# Minibinder interface on a phage XkdN-like protein

The binder covered a largely hydrophobic surface of a phage XkdN-like protein from Bacillota, where a helical face meets a strand and its neighboring loops.

Target sequence: MRYTALKSCRIGGKNYNKGDIIQPDELSAYEGLKLVRYGILCELPINAEEMVEPIQFVVSIPILSQDGKSINCTADDVTEIFRVLQMSATDAAEYIKNINSDSVCDVLGAVDTRKTVLAAISKHTTEQEEDSGGDE

Starting 88-residue minibinder: GKSEELLEILSDGFFAFIKNPEGAPDFKELIQAIKEGSREELEELGFSPKQAERIKENARVVEEQARSPPEEIISIALSVGIILAQNR

The two are predicted to dock like this:
Amino acid sequence: MRYTALKSCRIGGKNYNKGDIIQPDELSAYEGLKLVRYGILCELPINAEEMVEPIQFVVSIPILSQDGKSINCTADDVTEIFRVLQMSATDAAEYIKNINSDSVCDVLGAVDTRKTVLAAISKHTTEQEEDSGGDE
Amino acid sequence: GKSEELLEILSDGFFAFIKNPEGAPDFKELIQAIKEGSREELEELGFSPKQAERIKENARVVEEQARSPPEEIISIALSVGIILAQNR
């Protein structure tokens, strides 16, 4: 399976830029699957049945108020969630203004308990919906 | 508190792992220990009885859903991080 780089990366002592092709003998199958799951590489489709959207991790979040709900998160999404969770409420509320991922906001809104953070998420989500609906 | 300390440790390990999964074997070992640990073993690591119960419940869900070892590691790490953040 060949890959394409989604980001600049270094594999097996070689540097790759976004859009470069990586041959299957440059990395192990495990490494390839891992980097695909983390959004670093994308598998190149061989036929239509193998054409898929960019790699995403499905994170099963135990959302007590919404039993059994799963939210698709990329490795970048999970990283953003971790950043917000480890911040103080004040810092997190400010940082949320920089989040563009609906998945991150959905997870944080479901799991964070800090009132200041939840308010910031709600405000940010509302502002994004208004901005998205606006035409220029 | 203890949950904040554990969250810091988990987060530092996660950030190292995501940048270089091959260079962060200690994080993989930590997550495996959490996944395989008994409730008593988790309490010895510093999780409360309630946290340990939730971690084990969520670990079962992750094992059923994850399609690869890296996805399992990240999903368990996130689940534990959320539980720690909720009880800080």

At the start, binder helix 1 laid L10, F14 and F15 against the target helix bearing F82. Binder helix 5 ran from target F57, past I61 and I81, to V111. All structures and effects described here were computed, not measured. Mutations refer to the binder, and each mutant was built on and compared with the reference, the best design up to that point.

## Target F57 and the periphery

P70R/I74V/S79Q was predicted to strengthen binding and became the reference. R70 reached target F57, where proline had made no steady contact, and V74 added target V59 to its old partners F57 and V78. Unlike serine, the longer Q79 hydrogen-bonded to the target's P62 backbone and touched L64. Binder F14 and I18 also met target F57. Broader coverage probably helped, though no single mutation could be credited.

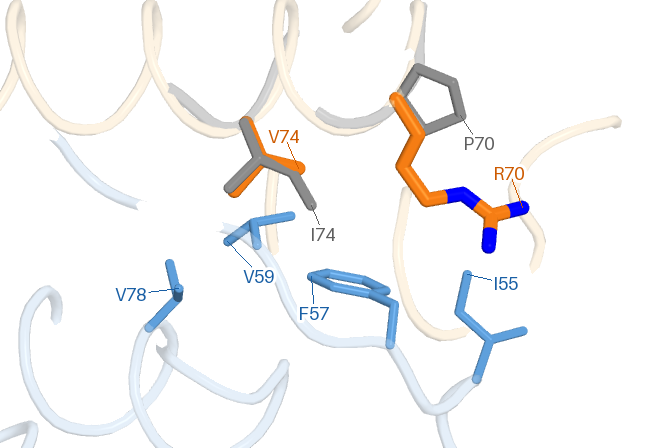
I74V and P70R near target F57, V59 and V78, with old side chains gray, new ones orange and target residues blue. Only one of the repeated predictions is pictured each time, with dashes for its possible hydrogen bonds; a bond that most other predictions lack is treated as absent in the text.

E29R/N58S left predicted affinity about level and was not kept. Position 29 made no steady contact with either charge, and the shorter S58 only grazed target L64. The pose shifted, taking binder L7 and S11 off target F82 while I18 gained target A75.

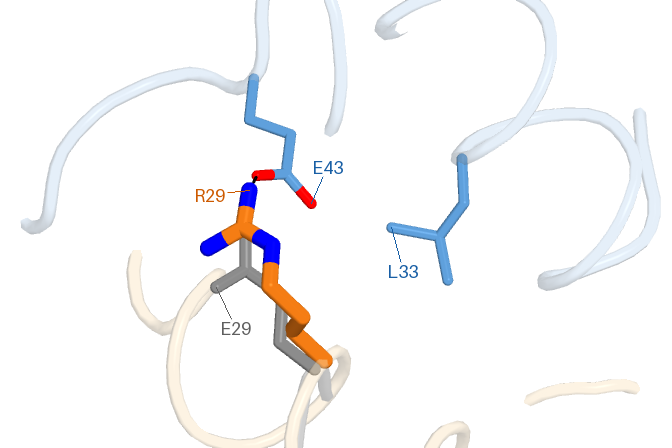
E29R with target L33 and E43.

With F14A/A77S, predicted affinity fell. The F14 ring had spanned target F57, V78, T79 and F82, whereas alanine reached only F82. Position 77 stayed marginal, so the missing ring was the likelier cause. In the shifted pose, binder V74 also lost target F57.

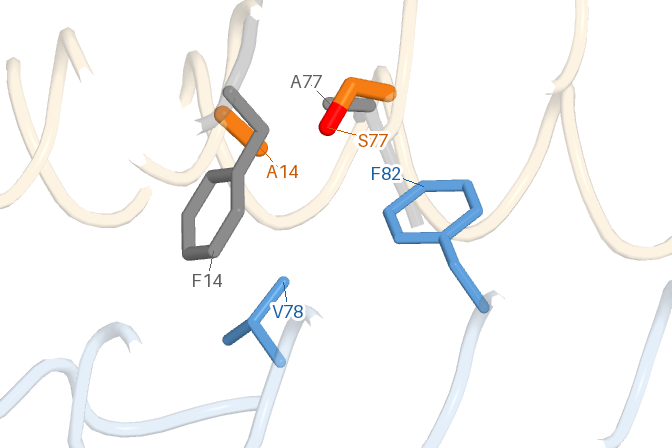
F14A and A77S beside target V78 and F82.

## Helices 1 and 5 around target F82

L7R/L78R was predicted to weaken binding greatly, and the complex could not be modelled reliably. L7 had rested on target F82, L85 and Q86, and L78 on target I61, I81 and F82. Burying charge among such largely nonpolar neighbors is costly, which may explain the result.

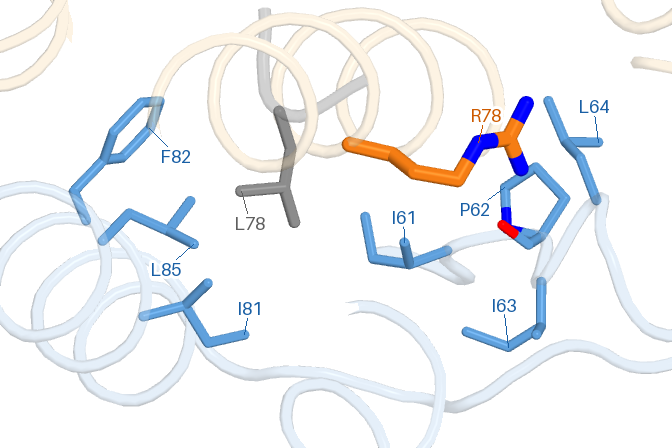
L78R laid onto the reference pose, among target I61, I81, F82 and L85.

Predicted affinity dropped sharply with E22A/S75A. A22 gained a contact with target E50, but A75 lacked the hydroxyl to keep serine's hydrogen bond to the target S60 backbone. Binder F14 also left target F57. Either loss could have contributed.

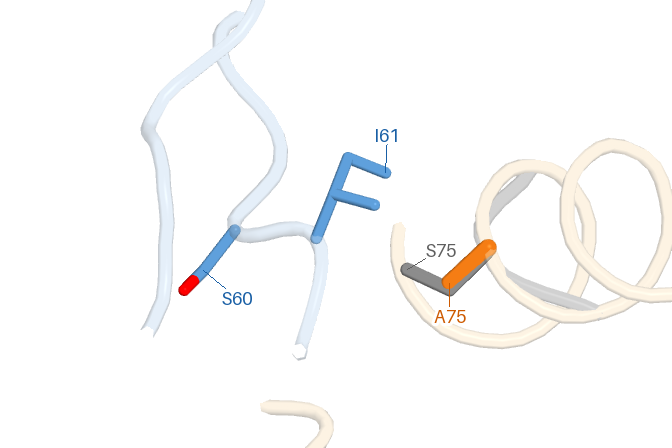
S75A next to target S60 and I61.

S11N/F14Y made no appreciable difference to predicted binding, and the reference stayed. Y14 kept the phenylalanine's contacts and added a hydrogen bond to the target A75 backbone, while N11 touched target Q86 without serine's hydrogen bond. Binder E8 gained a salt bridge to target R37, and binder S75 lost its backbone bond. Gains and losses may have cancelled, so the S75 bond did not appear indispensable.

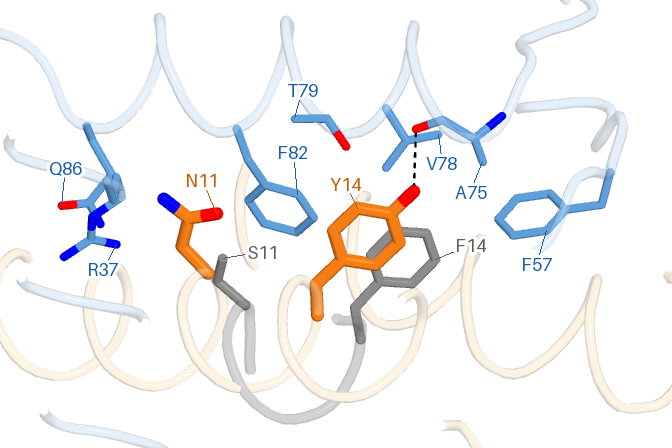
F14Y and S11N with target F57, A75, F82 and Q86.

F15I/R88Q brought a large fall in predicted affinity. Isoleucine kept target T79 but lost F82, and in the shifted pose binder F14 left target F57 and T79. Q88 removed a like charge near target R114, but also gave up arginine's hydrogen bonds to the target backbone at L85 and M87. Any electrostatic relief was apparently outweighed.

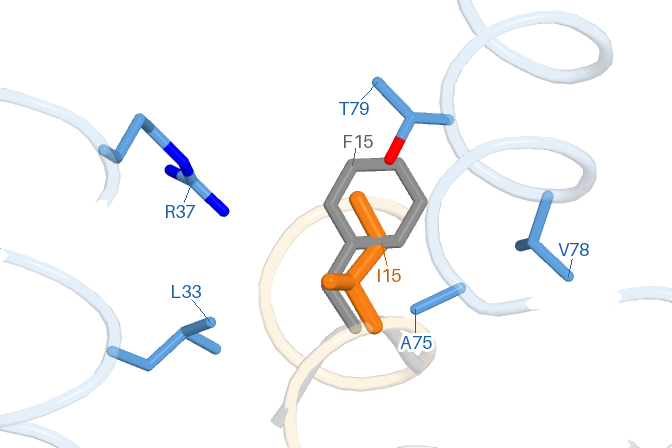
F15I near target A75, V78 and T79.

E8N/E71W/L78Y was predicted to weaken binding severely, leaving no trustworthy pose. E8 had been peripheral, but E71 had lain along target V59 and S60 and hydrogen-bonded to the S60 backbone. Tryptophan may have disrupted that fit, and tyrosine may have been too large and polar for the hydrophobic site of L78.

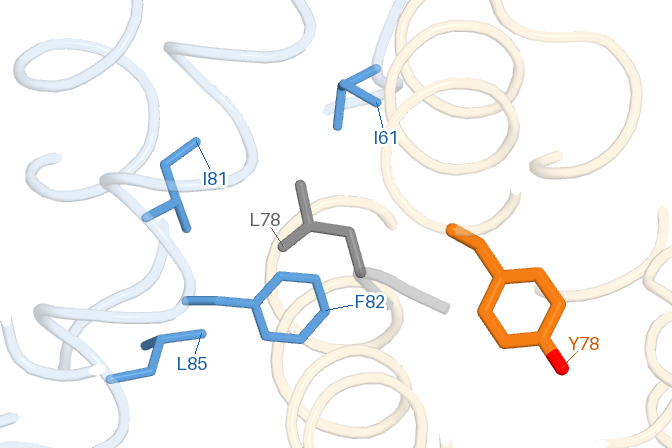
L78Y laid onto the reference pose, with target I61, I81, F82 and L85.

## Helices 4 and 5 along the strand and toward target V111

K19E/R70H/I82F lowered predicted affinity. The new phenylalanine at 82 reached target I61, L85 and V107 as well as V111. However, H70 and binder F14 both lost target F57, and E19 lost lysine's faint contact with target residues 52–54. The extra packing seemingly did not make up for these losses.

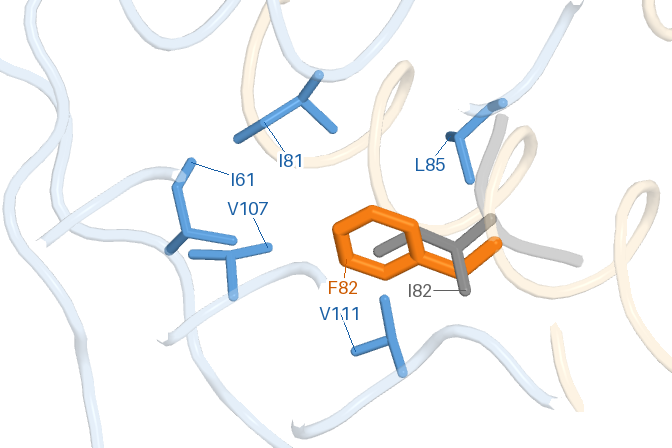
I82F among target I61, L85, V107 and V111.

For V62T/A77L, predicted affinity fell steeply and the binder could not be placed with confidence. V62 had only brushed target P62, and A77 target F82, so the contacts offered little explanation. Leucine may have crowded the binder's own helices.

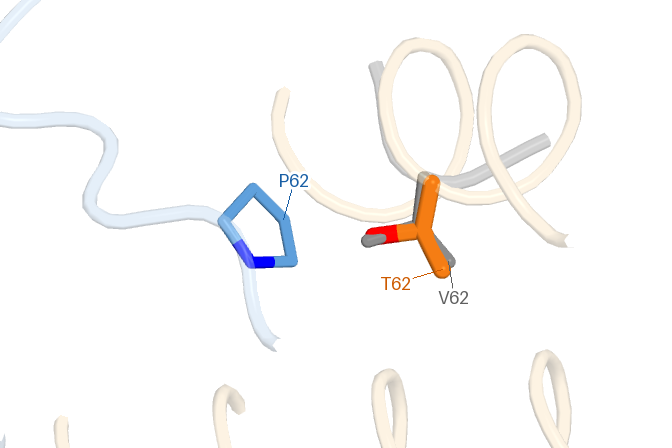
V62T laid onto the reference pose beside target P62.

F15Y/E71Q was predicted to weaken binding substantially, although both substitutions were conservative. Y15 held neither target T79 nor F82, and Q71 kept target V59 but lost S60 and its backbone hydrogen bond. Binder F14 again left target F57. The two effects could not be separated.

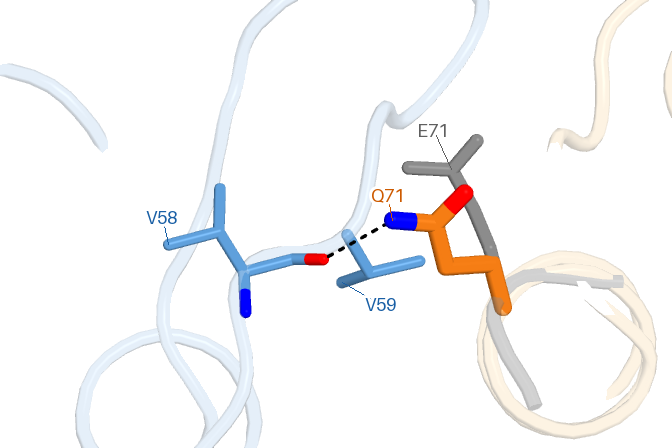
E71Q beside target V58 and V59.

Predicted affinity rose with E22A/N58S, which became the reference. The contacts did not explain the gain: position 22 made no steady contact before or after, S58 drew back from target L64, and binder P21 lost target I55. The result did suggest that S75A had been the costly half of E22A/S75A.

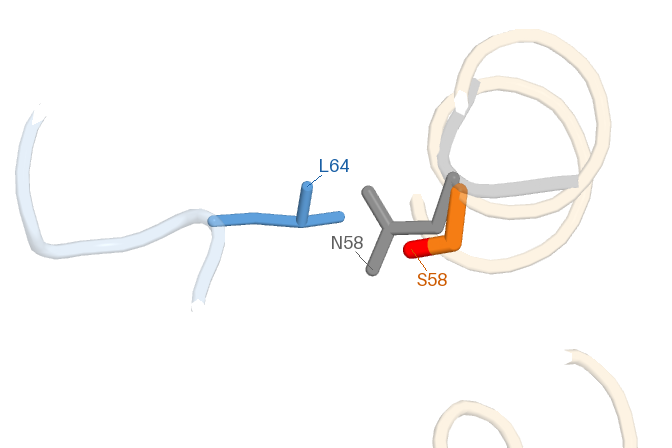
N58S beside target L64.

K28M/S58V/Q79H cut predicted affinity heavily. M28 found target L33 and V36, V58 settled against target L64, and H79 preserved the hydrogen bond to the target P62 backbone. But the pose shifted, pulling binder L7 off target L85 and Q86, and binder F14 off target T79. The new peripheral contacts may have come at the expense of helix 1.

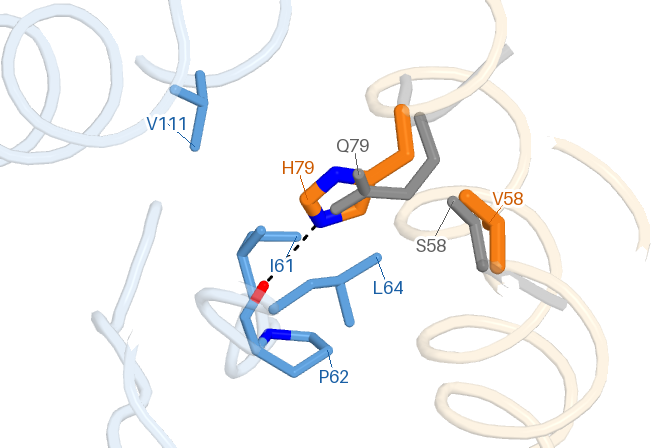
Q79H and S58V with target I61, P62, L64 and V111.

## The rim and the loop after helix 1

A22L/R70H was predicted to weaken binding. L22 found no steady partner, while H70 kept target F57 and added I55. As the pose moved, binder L7 lost target L85 and Q86, and binder S11 lost target F82. Both mutants carrying H70 fared worse, hinting that arginine suited this position better, though neither isolated it.

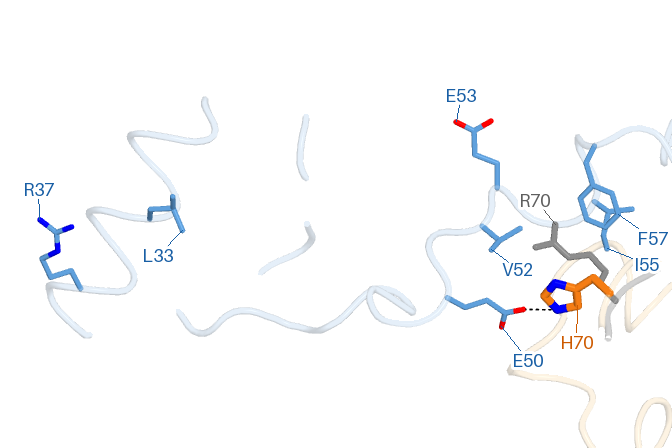
R70H near target E53, I55 and F57.

P21V/I82V produced a steep decline in predicted affinity and no dependable model of the complex. P21 had made no steady target contact, but its rigid ring may have shaped the loop. I82 had rested against target V111, which the shorter valine might not reach.

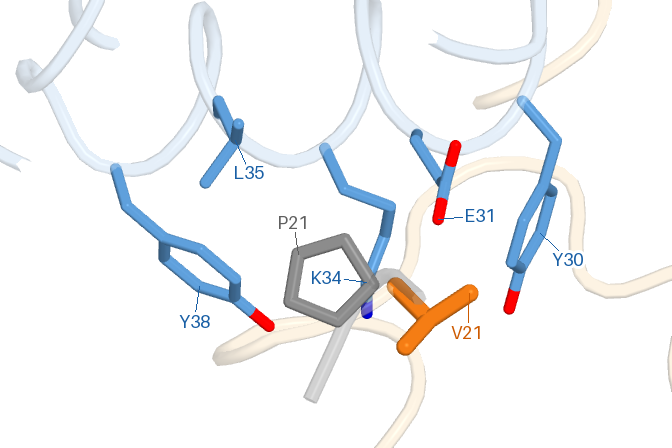
P21V laid onto the reference pose, near target Y30, E31, K34 and L35.

A22K/V62Y was predicted to make binding much weaker. K22 only skimmed target I46 and E50, and Y62 met target L64 where valine had grazed P62. The shifted pose gave binder E8 and D12 salt bridges to target R37 but took binder L7 off target L85. The bulky tyrosine may have displaced the binder, although the contacts did not settle the cause.

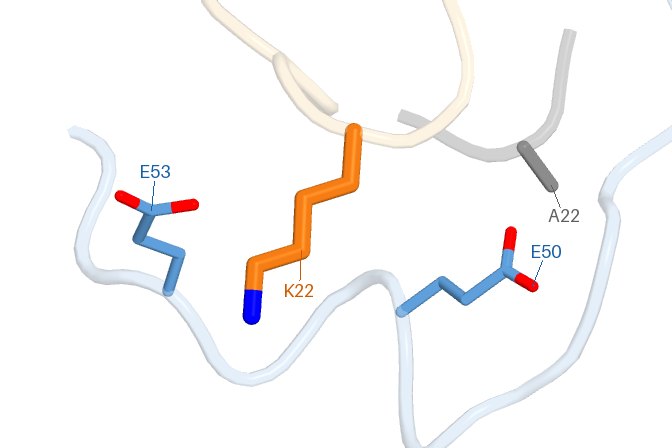
A22K near target E50 and E53.

E8R/D26N raised predicted affinity and was carried forward. Position 8 still only brushed target Q86, and position 26 remained without a steady contact. The pose shifted and binder R70 gained target P45. Removing negative charge may have suited this acidic target, but the direct contacts explained little.

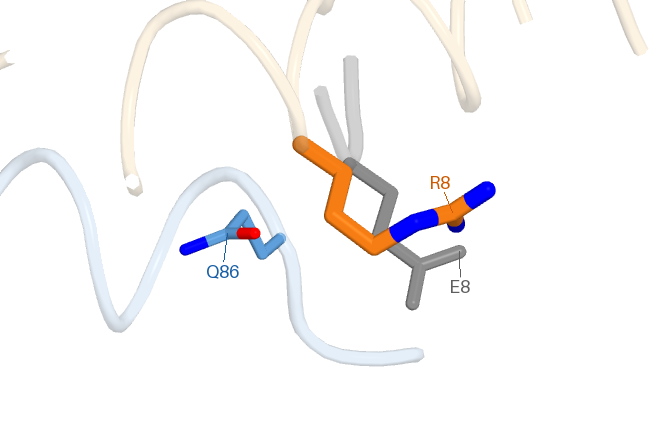
E8R beside target Q86.

## The resulting interface

That last mutant was the best design overall, carrying E8R/E22A/D26N/N58S/P70R/I74V/S79Q. Its interface was modelled with confidence, and it was predicted to bind far more strongly than the starting design.

Final sequence: GKSEELLRILSDGFFAFIKNPAGAPNFKELIQAIKEGSREELEELGFSPKQAERIKESARVVEEQARSPREEIVSIALQVGIILAQNR

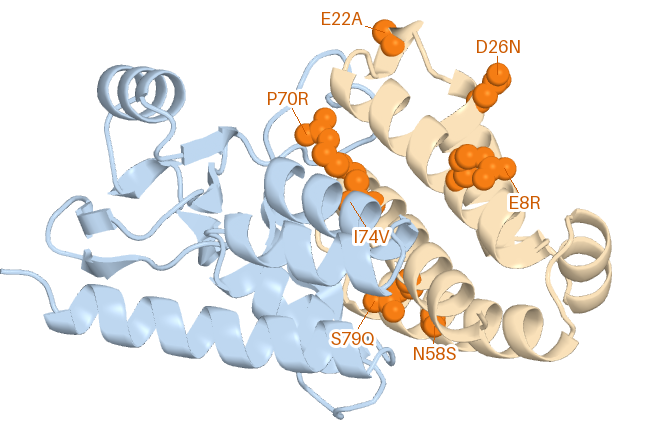
The final complex, with the target pale blue, the binder pale orange and side chains that differ from the start as orange spheres.

## What the target wants from a binder

The predictions favored hydrophobic cover over target F57, V78 and F82, extending to I61, I81, L85 and V111. On binder helix 1, this meant L7, L10, F15 and an aromatic ring at 14, where tyrosine was tolerated alongside S11N. On helix 5 it meant aliphatic side chains at V74, L78 and I82, with the long R70 reaching target F57 and P45.

Around that core, the favored designs offered polar side chains to the target's backbone: binder E71 and S75 to S60, Q79 to P62, Q86 to V111 and R88 to L85. Small residues at binder positions 22 and 58, and less negative charge at the rim, accompanied predicted gains.

Since mutations always came in groups, the cautions are inferences. The predictions disfavored arginine at binder position 7, arginine or tyrosine at 78, alanine at 14 or 75, histidine at 70, and the replacements tried for F15, V62, E71 and I82. New rim contacts were generally a poor trade when they came with helix 1 slipping from target F57 or L85.